# Antibody mutations against a tick BACK domain-containing protein

Target, a BACK domain-containing protein from Ixodidae: MHGVLVENVAMLYAAAIKFEAKDLEEFCFRFAMNHLTAVVQTDAFHKLEESAVKSFITKAAVYGAFKY

Starting antibody Fv, with heavy and light chains each numbered sequentially: VH: EVQLLESGGGLVQPGGSLRLSCAASGFTFSYYPMSWVRQAPGKGLEWVSAISGSRGSTYYADSVKGRFTISRDNSKNTLYLQMNSLRAEDTAVYYCAKDLFPEGYWGQGTLVTVSS VL: DIQMTQSPSSLSASVGDRVTITCRASQSVGFYLNWYQQKPGKAPKLLIYAYDFLHSGVPSRFSGSGSGTDFTLTISSLQPEDFATYYCQQEYSRHSFTFGQGTKVEIK

Folding the sequences together gives this model.
Amino acid sequence: MHGVLVENVAMLYAAAIKFEAKDLEEFCFRFAMNHLTAVVQTDAFHKLEESAVKSFITKAAVYGAFKY
Amino acid sequence: EVQLLESGGGLVQPGGSLRLSCAASGFTFSYYPMSWVRQAPGKGLEWVSAISGSRGSTYYADSVKGRFTISRDNSKNTLYLQMNSLRAEDTAVYYCAKDLFPEGYWGQGTLVTVSS
Amino acid sequence: DIQMTQSPSSLSASVGDRVTITCRASQSVGFYLNWYQQKPGKAPKLLIYAYDFLHSGVPSRFSGSGSGTDFTLTISSLQPEDFATYYCQQEYSRHSFTFGQGTKVEIK
Repeated sequence: MHGVLVENVAMLYAAAIKFEAKDLEEFCFRFAMNHLTAVVQTDAFHKLEESAVKSFITKAAVYGAFKY
Repeated sequence: EVQLLESGGGLVQPGGSLRLSCAASGFTFSYYPMSWVRQAPGKGLEWVSAISGSRGSTYYADSVKGRFTISRDNSKNTLYLQMNSLRAEDTAVYYCAKDLFPEGYWGQGTLVTVSS
Repeated sequence: DIQMTQSPSSLSASVGDRVTITCRASQSVGFYLNWYQQKPGKAPKLLIYAYDFLHSGVPSRFSGSGSGTDFTLTISSLQPEDFATYYCQQEYSRHSFTFGQGTKVEIK
């Protein structure tokens, strides 16, 4: 996907949710999961609203990203 | 490379109709909301209408609501604006725009002139 | 609709000057604030997205700052090619993507 980067994908994910761009949301989520450690350390991730962070973490848990 | 190419502008009398088209390439069209933005001669930018990606939810500025209809054909990577009941104040260059960062791309615009 | 108010509406400046343009939203737009540059007869070009992210290929003399309702575009050292009209735009409301009225930067 042209223009989607580790540096910006978190904000694009949040924007995709806000604008009900479901296919883009799914793409951004999968991209972020493939680069998870790097993405969560970005300035873009730091700027996310609480609801977007909750959405991301919930979706990651369903996807199986976390073990205990 | 992202490209947006508007067409369908022209001269029309008040009360008339025009249909604008925007051919899109270089990105996954169905992923992104799309907008029409207009600029009257010597004036600033005015957002006109937007449409969501695959579900087709539509939104309009108050100044065009009820007169303009935005649509898209994702199989043809094409955005449309049907303009009915045109008024002199609708005279503008109409731009097609891909919404949502990080890539803010606009077409070259197509001129619509509404004049008696 | 969210109203976007730019200040000033126009300014005159010399090459090398530091230029600051402000944009105020009638309600919080979070990070959903873009800056565009437009030259006569051309489509607008994206400069800054998400209020402080520089778009690819934009010179580093451009920067954005702000939060919530108050945003600033800064040109640290104005160049001849920077004489243009600048617009802010919010993308917070999915019901409209309103623009500021524009700021024309002219040669002094």

The structures and binding effects described here, however plausible, are computed predictions, not measurements.

## Step 1: light Y32->R

Problem: How does light Y32->R compare with the baseline, the best design so far?

Solution: It probably falls far short. The tyrosine lies against target A15, K18 and F19, while the arginine variant cannot be placed reliably. A positive charge may suit this partly nonpolar, lysine-bearing patch poorly.

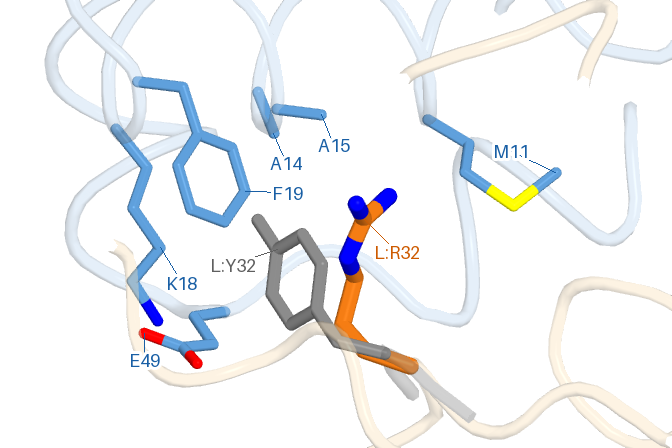
Light Y32->R near target A15, K18 and F19, with the old side chain gray, the new one orange and the target blue. Each close-up shows one of several predicted models, with close polar atoms joined by dashes; a bond that most other predictions lack is treated as absent in the text.

## Step 2: heavy E103->H + light Y32->F + light S93->G

Problem: Does this variant retain less affinity than the baseline?

Solution: Yes, far less is predicted, and no dependable pose emerges. Originally, heavy E103 meets target H2 and G3, and light S93 grazes target F19. Light F32 keeps the ring without its hydroxyl, but its effect is inseparable from the others.

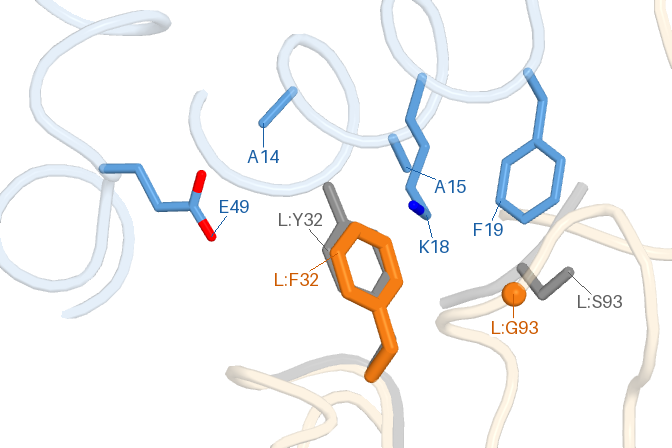
Light Y32->F + S93->G near target A15, K18 and F19.

## Step 3: heavy P102->L

Problem: Does this variant gain or lose affinity?

Solution: Neither; predicted affinity is about unchanged. Leucine keeps proline's contacts with target G3 and L12 and adds V4 and N8, while heavy E103 loses target G3. The extra reach brings no evident benefit, so P102 stays.

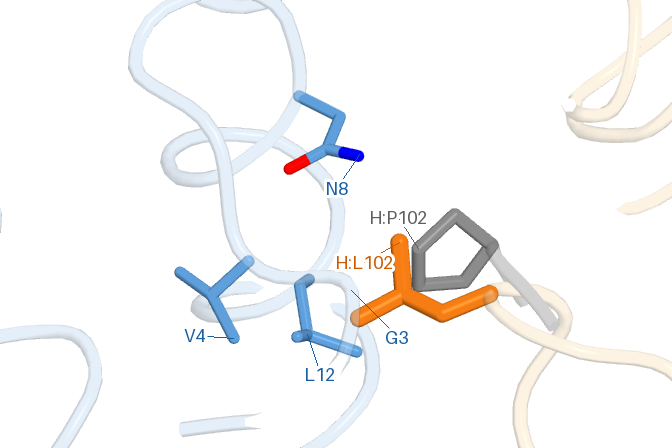
Heavy P102->L near target G3, V4, N8 and L12.

## Step 4: heavy F101->I

Problem: How does this mutation compare with the baseline?

Solution: It probably underperforms. In CDR-H3, phenylalanine covers target M11, L12 and A15, whereas isoleucine only brushes L12. Light Y49 also loses its hydrogen bond to target N8. This nonpolar helical face seems to need the ring's breadth.

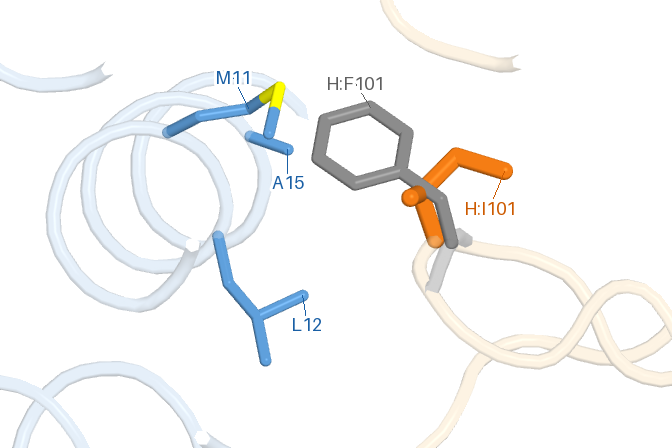
Heavy F101->I near target M11, L12 and A15.

## Step 5: heavy P33->V + light Y92->F + light S93->P

Problem: Does this variant retain less affinity than the baseline?

Solution: Yes, far less is expected, with no reliable pose. Light Y92 originally rests against target K18, while heavy P33 and light S93 skim target A21 and F19, respectively. Removing one proline and adding another could reshape both loops.

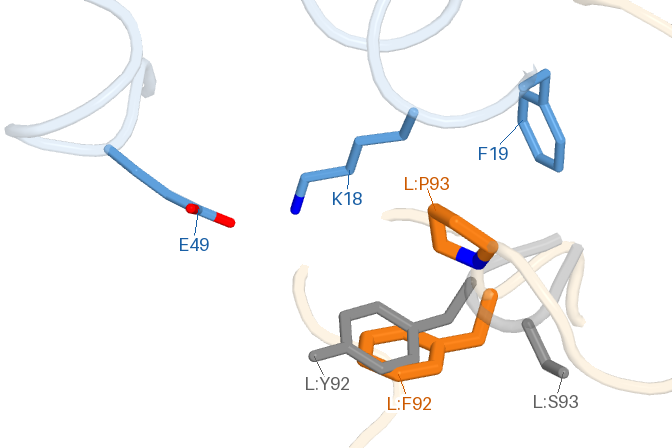
Light Y92->F + S93->P near target K18, F19 and E49.

## Step 6: heavy Y32->R + light Y32->L

Problem: Does this variant gain or lose affinity?

Solution: It loses heavily in the prediction, and its placement is uncertain. Heavy Y32 ordinarily covers target M1 and L24, and light Y32 covers target A15, K18 and F19. Losing either ring could matter.

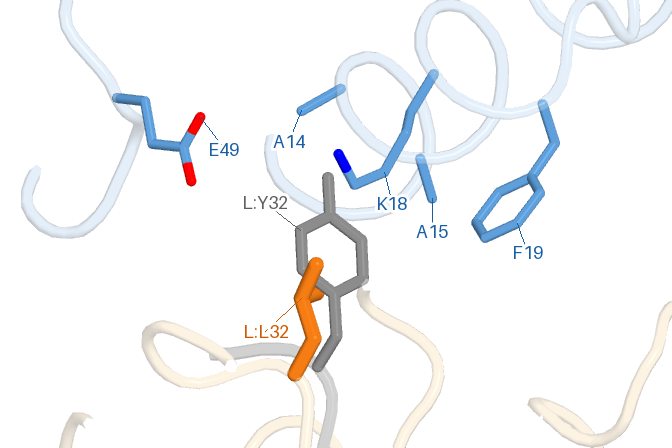
Light Y32->L, laid onto the earlier design's pose, near target A15, K18 and F19.

## Step 7: heavy P102->I + light F53->D + light E91->D

Problem: How does this combination compare with the baseline?

Solution: It probably does worse. Heavy I102 keeps target L12 but loses G3. Light D53 trades packing against target M11 and A44 for a salt bridge to K47, close to the like-charged D43. Light D91 makes a backbone hydrogen bond with target K18, where E91 only grazed F19. Heavy L100 and F101 also lose contacts, so lost packing may outweigh the polar gains.

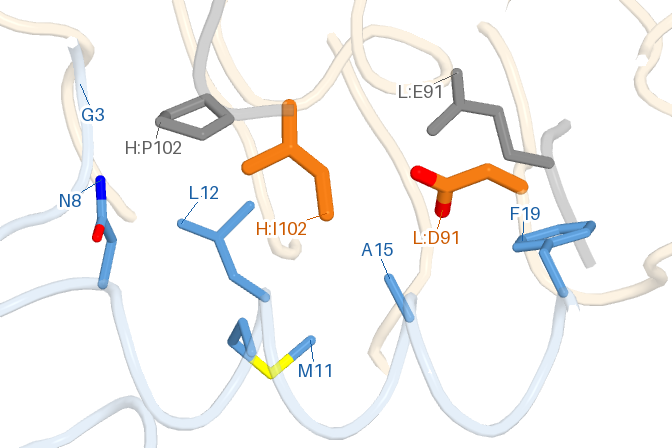
Heavy P102->I + light E91->D near target G3, L12 and F19.

## Step 8: heavy E103->I + light Y32->L + light Y49->V

Problem: Does this variant retain less affinity than the baseline?

Solution: Yes, far less is predicted, without a trustworthy pose. Valine cannot reproduce the hydrogen bond from framework residue light Y49 to target N8. The residues meeting target H2 and A15 change too, so the cause is unresolved.

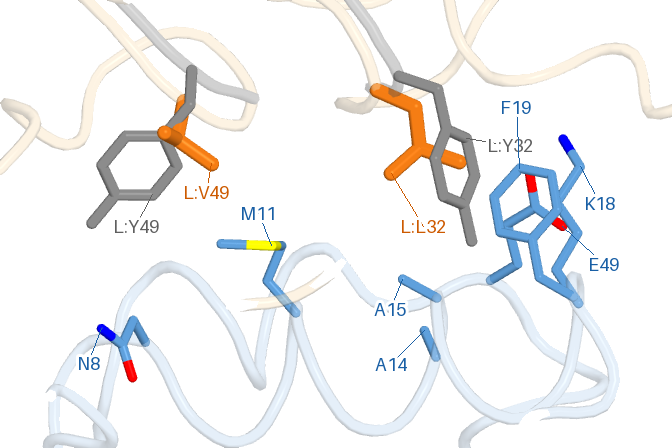
Light Y32->L + Y49->V near target N8, A15, K18 and F19.

## Step 9: light F31->Y + light Y51->H

Problem: Does this variant gain or lose affinity?

Solution: It gains predicted affinity and becomes the baseline. Light Y31 keeps target M11 and also reaches K47, while light H51 replaces packing against that lysine with a hydrogen bond. Light Y32 shifts from target A15 and K18 to M11. Better engagement of target K47 may explain the gain, though neither mutation is tested alone.

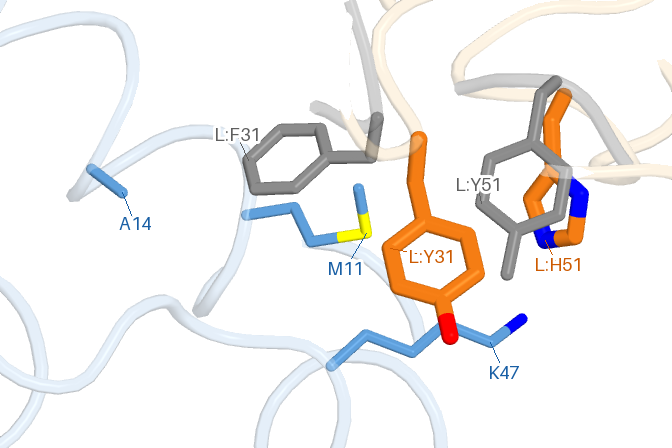
Light F31->Y + Y51->H near target M11, A14 and K47.

## Step 10: light F53->M

Problem: How does this mutation compare with the baseline?

Solution: It probably matches it. Phenylalanine now lies against target E7 and N8, and methionine keeps only N8. A ring seems dispensable here, but F53 stays.

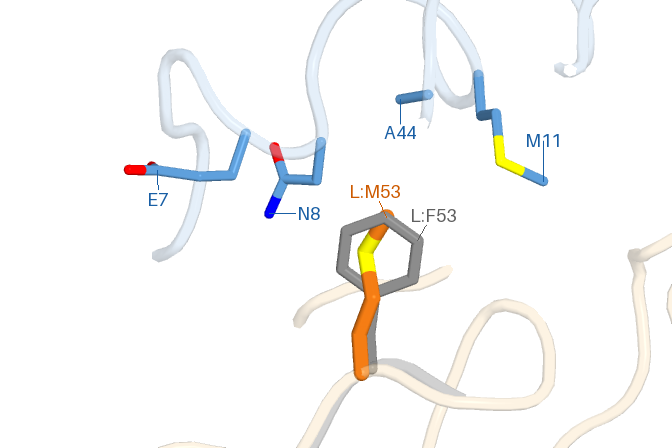
Light F53->M near target E7 and N8.

## Step 11: heavy Y31->D + light Y92->S + light R94->Q

Problem: Does this variant retain less affinity than the baseline?

Solution: Yes, far less is expected. Heavy Y31 spans target M1, D23, L24 and F27; aspartate loses the last two and puts a negative charge beside D23. Light Q94 keeps target F19 but gives up the salt bridge to E20, and light S92 only grazes target K18. Lost packing and unfavorable charge changes may both contribute.

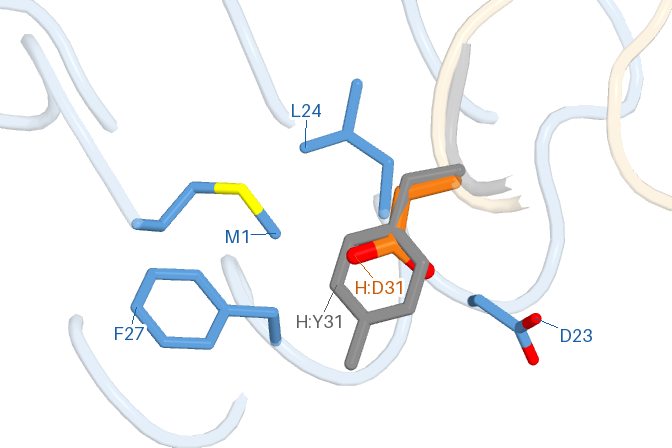
Heavy Y31->D near target M1, D23, L24 and F27.

## Step 12: light G30->R

Problem: Does this variant gain or lose affinity?

Solution: It gains predicted affinity and is carried forward. Glycine has no stable target contact, whereas arginine forms a salt bridge with target E49 and a hydrogen bond to the K47 backbone. Light Y32 also bonds to target E49, though heavy S57 loses its bond to target E20. Engaging the loop around E49 plausibly helps.

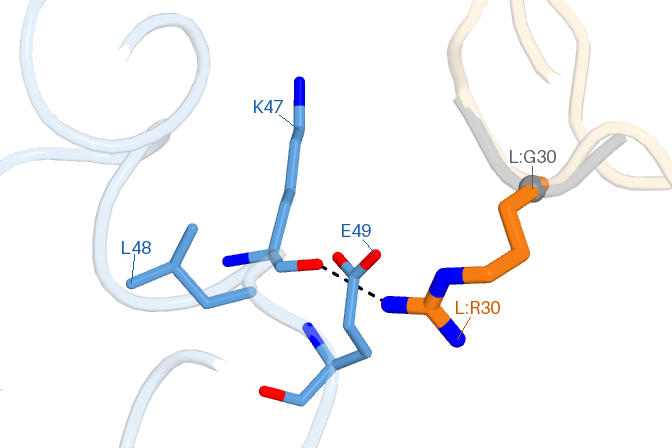
Light G30->R near target K47, L48 and E49.

## Step 13: heavy Y31->S

Problem: How does this mutation compare with the baseline?

Solution: It probably does far worse. Serine keeps target M1 but loses D23, L24 and F27. New hydrogen bonds from heavy S30 and S57 to target D23 and E20 do not compensate. As with aspartate, a short side chain seems unable to cover this largely hydrophobic patch.

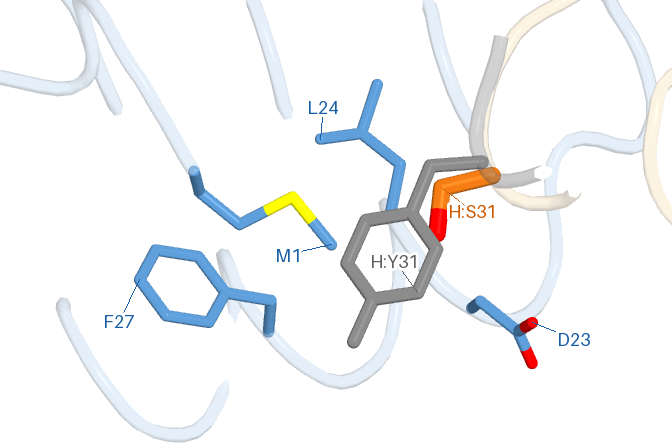
Heavy Y31->S near target M1, D23, L24 and F27.

## Step 14: heavy T28->Y + light Y92->Q + light S93->M

Problem: Does this variant retain less affinity than the baseline?

Solution: Yes, far less is predicted. Heavy Y28 meets target M1 more fully than threonine, and light M93 still skims target F19. Light Q92 hydrogen-bonds to target K18 but lacks tyrosine's packing there. That loss may matter, though the contacts do not explain so large a drop.

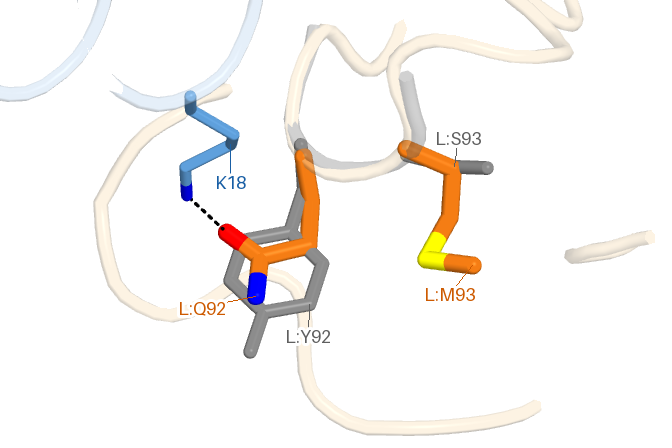
Light Y92->Q + S93->M near target K18.

## Step 15: heavy T28->N + light R30->A + light S93->I

Problem: Does this variant gain or lose affinity?

Solution: It gains predicted affinity and becomes the baseline. Heavy N28 firms up contact with target M1, and light I93, like serine, only brushes target F19. Light A30 gives up arginine's bonds to target K47 and E49. Light Y92 replaces light Y32 in bonding to E49, and heavy S57 and Y59 gain hydrogen bonds to target E20. These shifts may offset the lost salt bridge, but no single mutation can be credited.

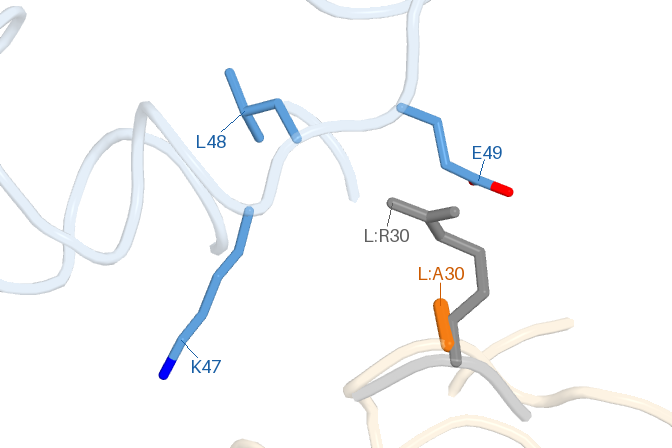
Light R30->A near target K47, L48 and E49.

## What the target wants from a binder

The best design carries heavy T28->N + light G30->A + light F31->Y + light Y51->H + light S93->I, and is predicted to bind far better than the start.

Final sequence: VH: EVQLLESGGGLVQPGGSLRLSCAASGFNFSYYPMSWVRQAPGKGLEWVSAISGSRGSTYYADSVKGRFTISRDNSKNTLYLQMNSLRAEDTAVYYCAKDLFPEGYWGQGTLVTVSS VL: DIQMTQSPSSLSASVGDRVTITCRASQSVAYYLNWYQQKPGKAPKLLIYAHDFLHSGVPSRFSGSGSGTDFTLTISSLQPEDFATYYCQQEYIRHSFTFGQGTKVEIK

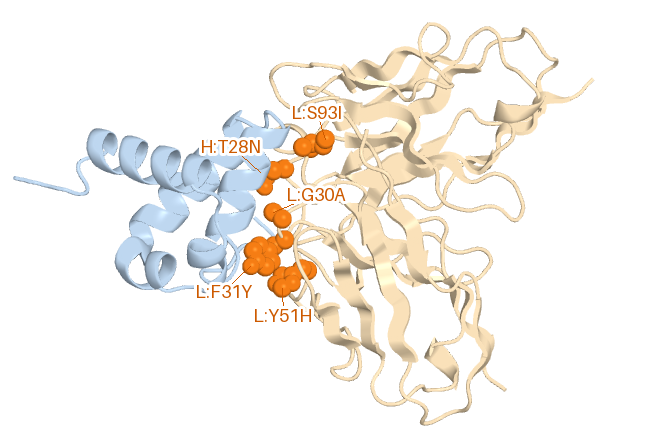
The final complex, with the target pale blue, the binder pale orange and side chains differing from the start as orange spheres.

The predictions favor broad aromatic side chains on the target's nonpolar patches: heavy Y31 against target M1, D23 and L24, and heavy F101 against target M11, L12 and A15. They also favor keeping light Y32, and more tentatively light Y92, which is only ever replaced alongside other mutations.

Around these, the favored design supplies polar partners. Light Y31, H51 and D52 surround target K47, heavy S57 and Y59 bond to target E20, light Y49 to target N8, and light Y92 to target E49. Arginine at light 30 helps relative to glycine but is not required. Heavy 102 tolerates leucine, and light 53 methionine.

The predictions argue against shrinking heavy Y31 or F101, putting arginine at light 32, and probably placing acidic residues beside target D23 or D43. New hydrogen bonds do not appear to repay the loss of key aromatic packing.